# Recognition of a bacterial four-helix bundle protein by a minibinder

An arginine projected from one helix of the target, a bacterial four-helix bundle protein, and offered a partner both a positive charge and a long aliphatic stem. An aspartate lay one turn away, and a neighbouring helix presented a tyrosine and several isoleucines. Variants of a 72-residue minibinder were ranked against this surface, each compared with the parent sequence, meaning the best design up to that point. All structures and outcomes described here were computed predictions, untested by experiment.

Target sequence: MMITQNANVKSQNMNLNPKTDLRYRSYLFSIEVIKFINTLPDKKVYWVIVDQLLRCATSIGANIVEAKSASSRKDFIKFYEIALKSANETKYWLALLRDATEADKSRIAVLLNEVEEISKMLGSSVITLKNKKF

Starting binder sequence: MSRLLRREKEFLEWLYENRGKFSKEQLEQKTKHAGAALRFLREFYAEQGDTANVAAADALLAIVAEMLRELQ

Here is the predicted structure of the unmutated complex.
Amino acid sequence: MMITQNANVKSQNMNLNPKTDLRYRSYLFSIEVIKFINTLPDKKVYWVIVDQLLRCATSIGANIVEAKSASSRKDFIKFYEIALKSANETKYWLALLRDATEADKSRIAVLLNEVEEISKMLGSSVITLKNKKF
Amino acid sequence: MSRLLRREKEFLEWLYENRGKFSKEQLEQKTKHAGAALRFLREFYAEQGDTANVAAADALLAIVAEMLRELQ
């Protein structure tokens, strides 16, 4: 099933925050990352960071979608763990961009706050699933 | 094509040329990651009405599919 069909994409702005729809929130985050990357100069100093940032940011939502298709609890947990790893990698590349380049620090702070919230939701879900109680 | 699509194309070319340096599992994961980024970019360009970049993304996704089939 295509990622956009499974993501239940909305055309509304990012300020509509469905508290329980981690898939939708991750999709919106990836859109904002792409928009931010498109503001960056086309310079080599950015390219390693930009490549890694794009891949890990979009991987968050991709793995949440994969989890929805999982045939076992073990596979579901695995995909959420990969999504969590991807969220943590996204934090690293955003921080590197903030600290090592002239990229817009206020825009990066917004992205860092959002991916931190996404990682907290993923981490909580993984803990719950592994412990079989809440 | 957009600079983001060109970079994914260059990555897939590099990955294929260097495939002997990676395990099957590593190749599968790296190719799937590029595929996820490309699928997201495709939908991003489709929403913008950017048919040229949609077509470019589709061409790259076909390459991803072929690389994954080769690993099976």
């Amino acid at each position: 099933m295509m990622i956009t069909q499974n993501a239940n994409v909305k055309s509304q702005n990012m300020n509509l925050n469905p508290k329980t729809d981690l898939r939708y929130r991750s999709y919106l985050f990836s859109i904002e990352v792409i928009k931010f990357i498109n503001t960056l100069p086309d310079k080599k100093v950015y390219w390693v960071i930009v490549d890694q940032l794009l891949r890990c940011a979009t991987s968050i939502g991709a793995n949440i979608v994969e989890a929805k298709s999982a045939s076992s609890r073990k596979d579901f947990i695995k995909f959420y763990e990969i999504a969590l790893k991807s969220a943590n990698e996204t934090k690293y590349w955003l921080a590197l961009l903030r600290d090592a380049t002239e990229a817009d620090k206020s825009r990066i702070a917004v992205l860092l706050n959002e991916v931190e919230e996404i990682s907290k939701m993923l981490g909580s879900s993984v803990i719950t699933l592994k412990n079989k109680k809440f | 094509m957009s600079r983001l699509l060109r970079r994914e194309k260059e990555f897939l070319e590099w990955l294929y040329e260097n495939r002997g340096k990676f395990s099957k599992e590593q190749l599968e994961q790296k190719t799937k990651h590029a595929g996820a980024a490309l699928r997201f970019l495709r939908e991003f360009y489709a929403e913008q009405g950017d048919t040229a970049n949609v077509a470019a993304a589709d061409a790259l996704l076909a390459i991803v599919a072929e690389m994954l089939r080769e690993l099976q």

The target's arginine, Arg55, formed a salt bridge with Glu8 of the binder's first helix and lay against Phe11. On that same binder helix, Arg7 paired with target Asp51 and rested on Trp47, Leu4 met target Ile37, and Arg3 reached the target loop around Asp42. The binder's second helix placed Ala37 against target Leu54, while its Phe40, Leu41 and Phe44 covered a largely nonpolar patch around target Ile31 and Ile34.

## The margins of the interface

The first candidate carried p.Arg6Met in the binder's first helix, a replacement that seemed to hurt predicted binding. Arg6 had only grazed target Asp42, and with methionine there the binder could not be placed with confidence. The loss of a positive charge near an acidic residue may have mattered, although so faint a contact explained little. The parent sequence was kept.

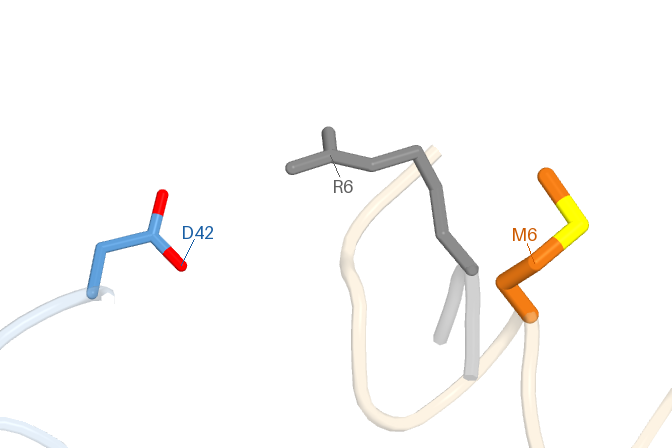
The binder replacement p.Arg6Met beside target Asp42, with the old side chain in gray, the new one in orange and the target residue in blue. Each close-up shows one of several predicted models, with close polar atoms joined by dashes; the description keeps to bonds found in a majority of the models.

In the second helix, p.Glu43Ile appeared highly favorable to predicted binding when placed in the parent sequence. The glutamate had made no lasting contact, whereas isoleucine settled against target Tyr27 and Ile31. Binder Ala36 also came to rest on target Thr58, and the backbone of Ala37 formed a hydrogen bond to that threonine, although Phe40 lost touch with target Ile34. A branched hydrocarbon probably covered this nonpolar surface better than a carboxylate, which is costly to remove from water. This candidate became the parent sequence.

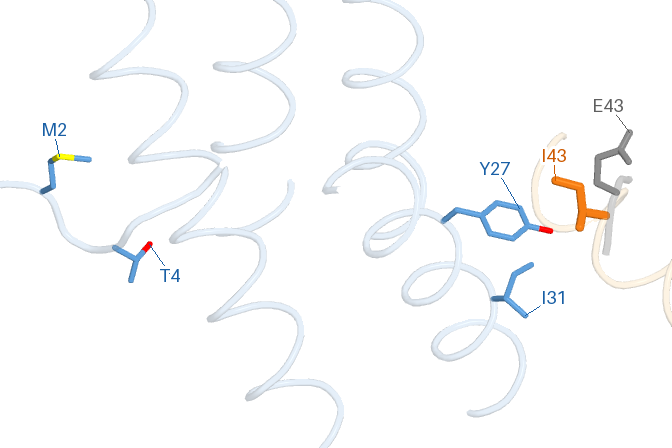
The replacement p.Glu43Ile with target Met2, Thr4, Tyr27 and Ile31.

With p.Phe44Tyr at the adjacent binder position, computed affinity roughly matched that of the parent sequence. Phenylalanine had lain against target Ile34, Lys35 and Asn38; tyrosine kept the Ile34 contact and formed a hydrogen bond to Asn38. The new bond may simply have offset the lost packing, and the replacement was not carried forward.

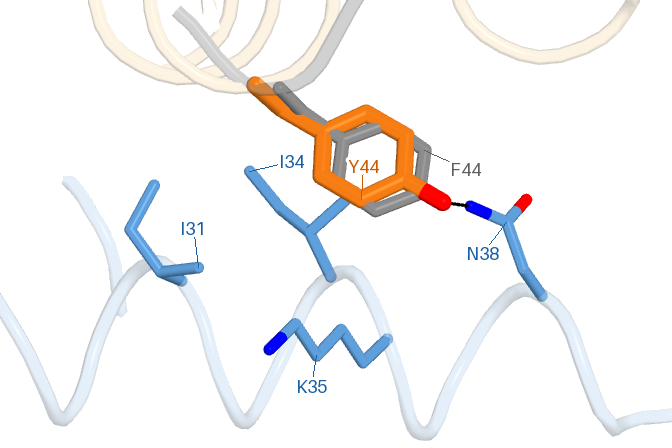
The replacement p.Phe44Tyr with target Ile31, Ile34, Lys35 and Asn38.

## The target helix bearing Asp51 and Arg55

Against the parent sequence, the candidate combining p.Phe11Tyr and p.Arg39Ala won on predicted affinity. In the first helix, Tyr11 lay against target Arg55 as phenylalanine had. In the second, Arg39 had just brushed target Ala62, and alanine made no consistent contact. Binder Glu8 now also sat near the like charge of target Asp51. These contacts did not explain the gain, which could not be assigned to either replacement alone. Both entered the parent sequence.

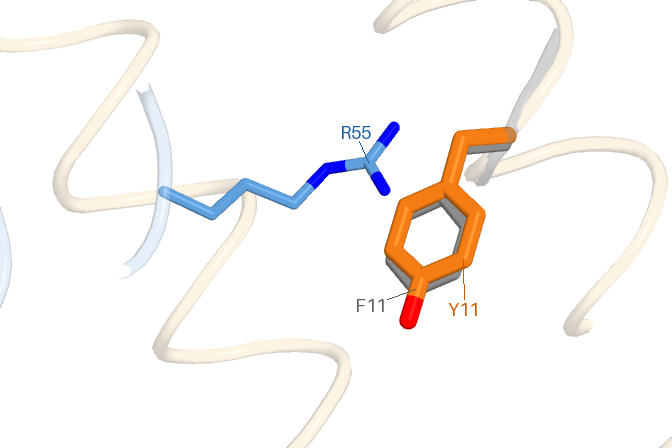
The replacement p.Phe11Tyr beside target Arg55.

Modelling suggested that p.Lys32Met and p.Ala37Leu, made together in the second helix, severely hindered recognition of the target. Lys32 had lacked a steady partner, but Ala37 had fitted against target Leu54 and Arg55, with its backbone hydrogen-bonded to Thr58. No reliable bound arrangement emerged for the candidate, and it was set aside. Leucine plausibly needed more room than this close approach of helices allowed, although an effect of Met32 could not be excluded.

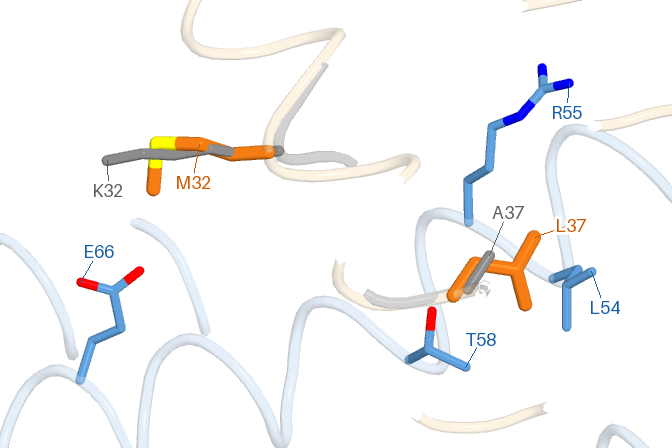
The replacements p.Ala37Leu and p.Lys32Met, laid onto the parent's pose, with target Leu54, Arg55, Thr58 and Glu66.

The p.Arg7His replacement in the first helix seemed to weaken modelled binding. Histidine still touched target Trp47 and Asp51, but the salt bridge to Asp51 gave way to a hydrogen bond. A shorter and mostly neutral side chain was presumably a poorer partner for the carboxylate, and Arg7 stayed.

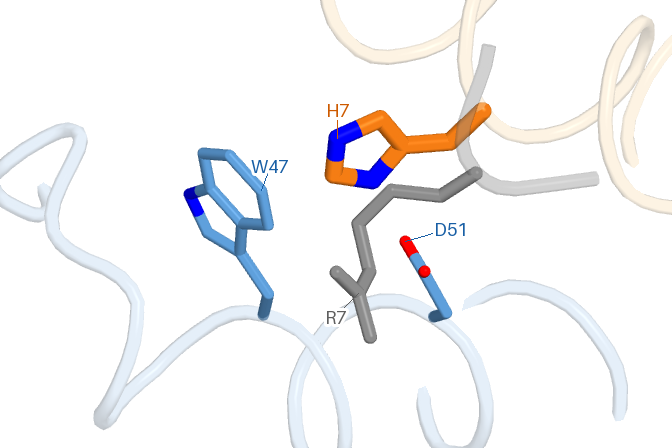
The replacement p.Arg7His with target Trp47 and Asp51.

## The binder's aromatic side chains

Introduced into the second helix of the parent sequence, p.Phe40Leu appeared strongly unfavorable to predicted binding. Phenylalanine had rested on target Tyr27, Ser30 and Thr58, and leucine reached all of these as well as Ile31. Elsewhere, binder Ile43 lost its contact with target Ile31, while Arg3 and His33 gained hydrogen bonds to the target's Pro41 backbone and Ser59, respectively. The added contacts did not save the candidate, perhaps because a broad, flat ring filled the site in a way that a branched chain could not.

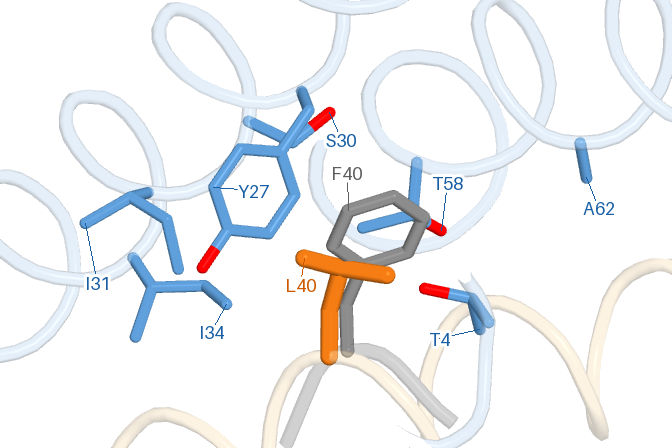
The replacement p.Phe40Leu among target residues including Tyr27, Ser30, Ile31 and Thr58.

One turn along, p.Phe44Val left computed affinity about level with that of the parent sequence. In this parent Phe44 leaned only on target Ile34, and valine did the same. Binder Lys32 gained a salt bridge to target Glu66, and His33 gained contacts with target Ser59 and Asn63, without net benefit. Since phenylalanine, tyrosine and valine fared alike, a modest nonpolar contact seemed to suffice here. The parent retained Phe44.

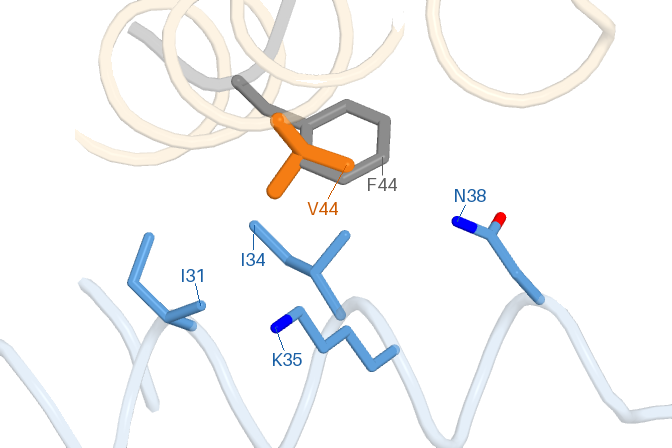
The replacement p.Phe44Val with target Ile31, Ile34, Lys35 and Asn38.

Compared with the parent sequence, the first-helix candidate p.Tyr11Arg lost heavily on predicted affinity. Tyrosine had lain along target Arg55, whereas the new arginine lay against Asp51. Arg55 also lost its salt bridge and packing with binder Glu8 and its contact with Ala37, although binder Phe44 picked up target Asn38. A positive charge in place of an aromatic ring probably repelled Arg55 and unsettled the contacts around it. Tyr11 was kept.

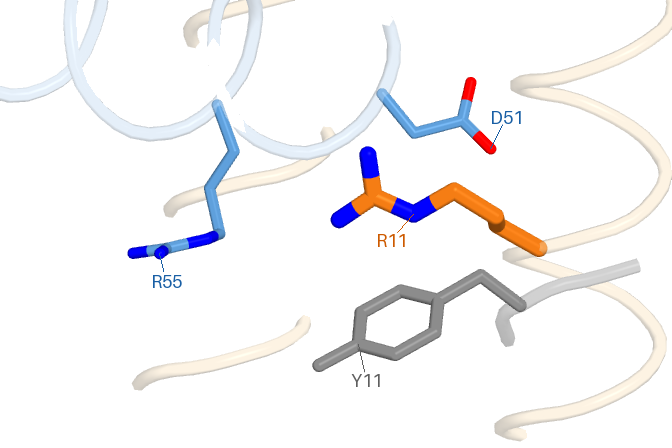
The replacement p.Tyr11Arg with target Asp51 and Arg55.

The model suggested that p.Phe40Lys greatly impaired recognition. Where the phenylalanine had been seated on target Tyr27, Ser30 and Thr58, the lysine candidate had no dependable placement, and it was dropped. Burying a charge there would probably have been costly, and lysine, like leucine, lacked the shape of the ring.

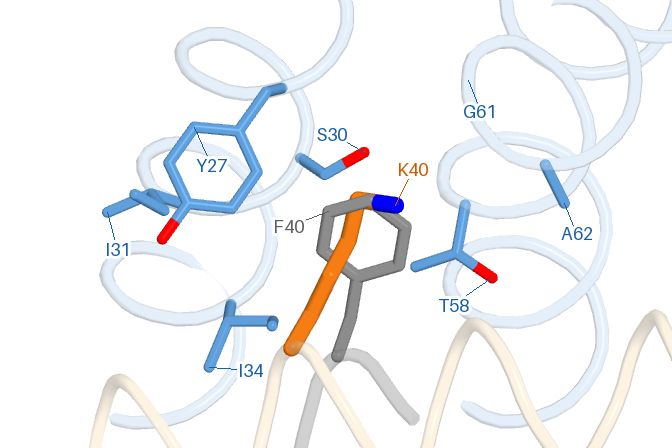
The replacement p.Phe40Lys among target residues including Tyr27, Ser30, Ile34 and Thr58.

## The polar contacts from Asp51 to Ser59

In the first helix, p.Glu8Asp seemed to do great harm to predicted binding. Glu8 had lain against target Arg55 and formed a salt bridge with it, despite the nearby negative charge of Asp51. With aspartate the binding mode became uncertain, and the parent was unchanged. The replacement kept the charge and removed one methylene group, which suggested that reach mattered at this position.

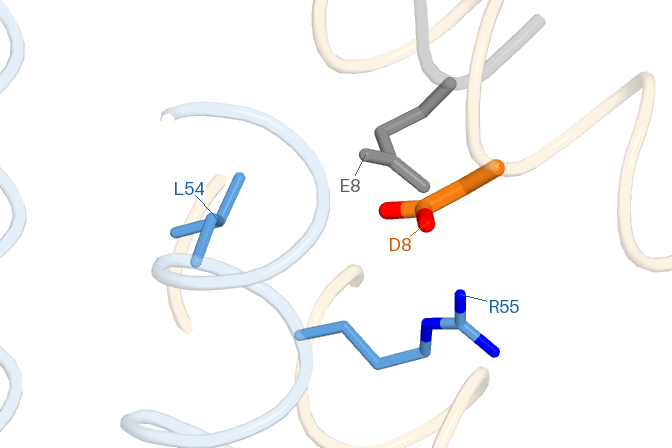
The replacement p.Glu8Asp with target Leu54 and Arg55.

At the same position, p.Glu8Tyr appeared very unfavorable to modelled binding. Tyrosine had ample length but could not reproduce the salt bridge to target Arg55, and no trustworthy complex was obtained. Taken with the aspartate result, this implied a need for both negative charge and sufficient length, and glutamate remained.

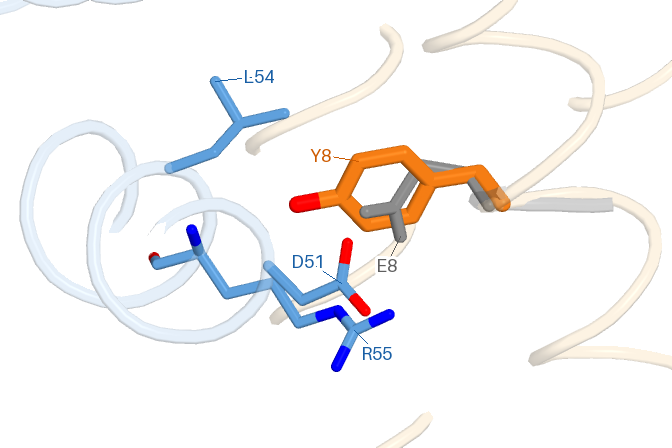
The replacement p.Glu8Tyr, laid onto the parent's pose, with target Asp51, Leu54 and Arg55.

With p.Arg7Lys and p.Glu8Asp together on the binder, computed affinity fell far below that of the parent sequence. The original residues had formed salt bridges to target Asp51 and Arg55; the candidate preserved both charges, yet its position on the target was unresolved. Because p.Glu8Asp had been very damaging alone, the result said little about Lys7, except that it offered no rescue. Neither replacement was adopted.

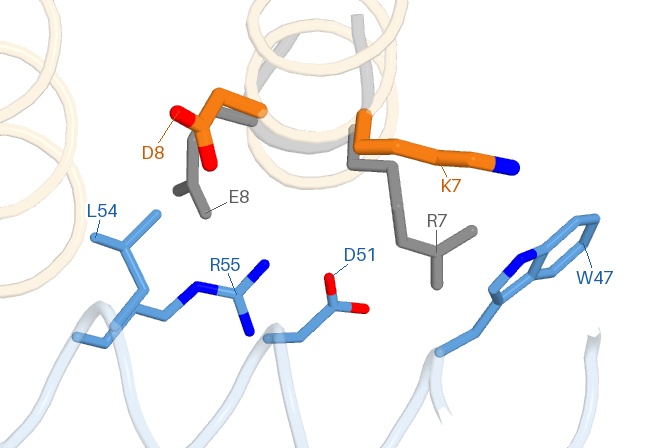
The replacements p.Arg7Lys and p.Glu8Asp, laid onto the parent's pose, with target Trp47, Asp51, Leu54 and Arg55.

Set against the parent sequence, the second-helix candidate p.His33Asp came out ahead on predicted affinity. Histidine had only skimmed target Arg55 and Ser59, whereas aspartate formed a hydrogen bond to Ser59. A compact carboxylate is a good acceptor for a hydroxyl group, and the positive charge of nearby Arg55 may have helped, although no salt bridge appeared. Asp33 joined the parent sequence.

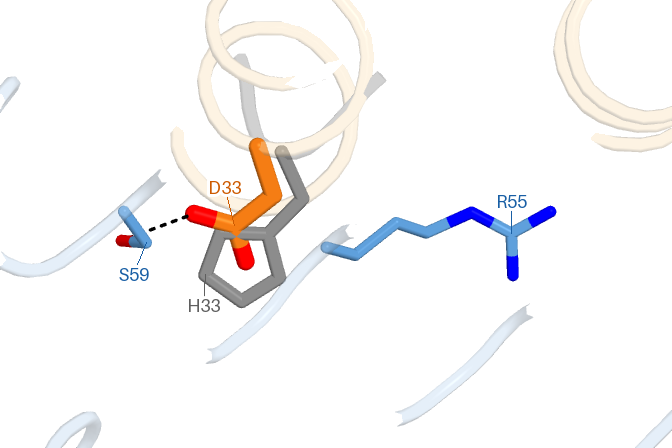
The replacement p.His33Asp with target Arg55 and Ser59.

## Adjacent positions on the two binder helices

Modelling indicated that p.Ile43Trp with p.Phe44Asp, both in the second helix, sharply hindered recognition. Tryptophan kept the isoleucine's contact with target Ile31 but not that with Tyr27. Aspartate still touched target Ile34 and added a hydrogen bond to Asn38, while Ile34 exchanged its contact with binder Leu41 for one with Phe40. An oversized ring, a charge beside nonpolar surface, or both could have been responsible. The pair was discarded.

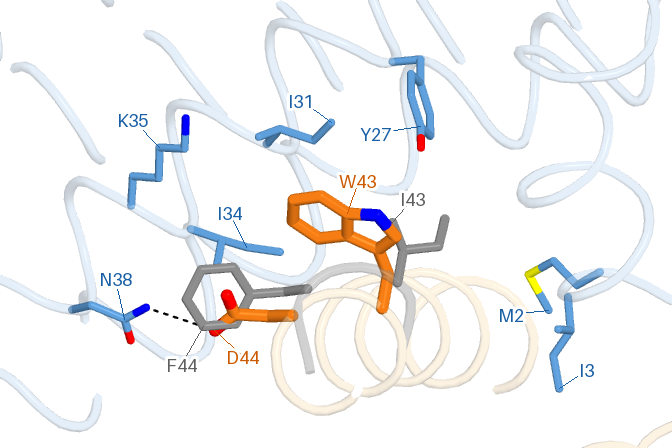
The replacements p.Ile43Trp and p.Phe44Asp among target residues including Tyr27, Ile31, Ile34 and Asn38.

The first-helix pair p.Arg7Ile and p.Glu8Ile seemed to hurt predicted binding badly. Ile7 touched target Asp51 but no longer Trp47, and Ile8 lay against target Leu54 and Arg55. Both salt bridges were gone and the binder shifted, its Arg3 trading a salt bridge with target Asp42 for a hydrogen bond to the Ile37 backbone. Nonpolar contact apparently could not substitute for charge pairing here, and the parent sequence stood.

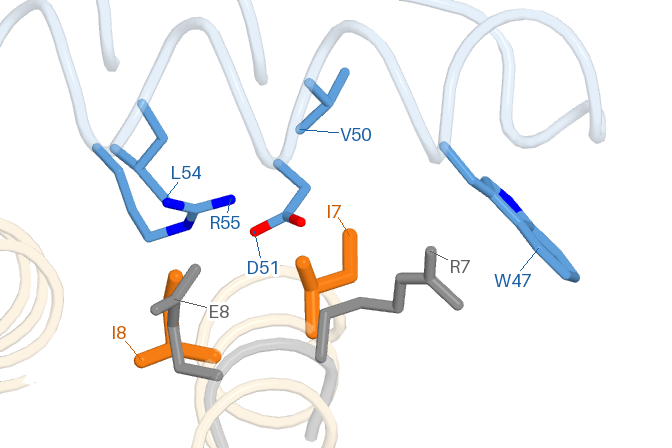
The replacements p.Arg7Ile and p.Glu8Ile with target Trp47, Val50, Asp51, Leu54 and Arg55.

Placed together in the second helix, p.Ala36Leu and p.Ala37Thr appeared strongly unfavorable to computed binding. Ala36 had rested on target Thr58, but leucine met Asn6 and Ala62 instead. Thr37 kept the contact with target Leu54 and hydrogen-bonded to Arg55, but lacked the backbone bond to Thr58. The binder moved: Arg3 gained hydrogen bonds to the target backbone, while Asp33 lost its bond to target Ser59 and Glu8 its packing against Arg55. Larger side chains probably disturbed the close fit of the helices, though their separate effects were unknown. Neither was retained.

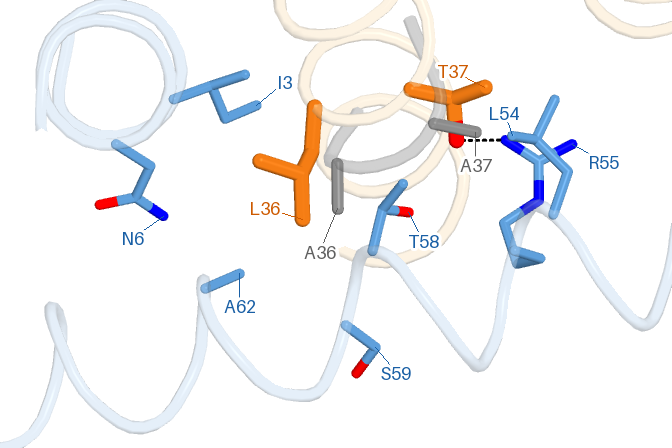
The replacements p.Ala36Leu and p.Ala37Thr among target residues including Asn6, Leu54, Arg55, Thr58 and Ala62.

## The interface as a whole

The best design of the series carried p.Phe11Tyr, p.His33Asp, p.Arg39Ala and p.Glu43Ile. It ranked far above the starting binder in predicted binding, and its interface was modelled with confidence.

Final binder sequence: MSRLLRREKEYLEWLYENRGKFSKEQLEQKTKDAGAALAFLRIFYAEQGDTANVAAADALLAIVAEMLRELQ

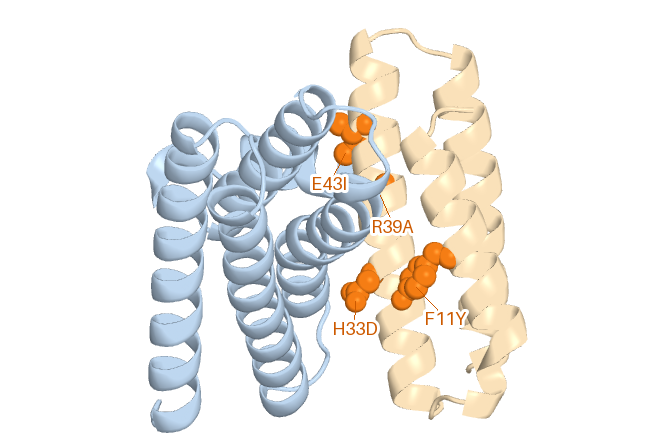
The whole final complex, with the target in pale blue, the binder in pale orange and the side chains that differ from the start as orange spheres.

On the binder's first helix, the predictions favored closely matched charges: arginine at position 7 for target Asp51 and Trp47, and glutamate at 8 for Arg55, accompanied by an aromatic ring at 11. They disfavored histidine at 7, shorter or uncharged residues at 8 and arginine at 11. Arginine was also preferred to methionine at 6, for unclear reasons.

On the second helix, the predictions favored aspartate at 33 for target Ser59, alanines at 36 and 37 against Leu54, Arg55 and Thr58, phenylalanine at 40 over Tyr27, Ser30 and Thr58, and isoleucine at 43 on Tyr27 and Ile31. Binder Leu41 and position 44 covered target Ile34, and the latter accepted phenylalanine, tyrosine or valine. The predictions argued against leucine or lysine at 40 and, on the weaker evidence of paired replacements, against added bulk at 36, 37 or 43 and a negative charge at 44.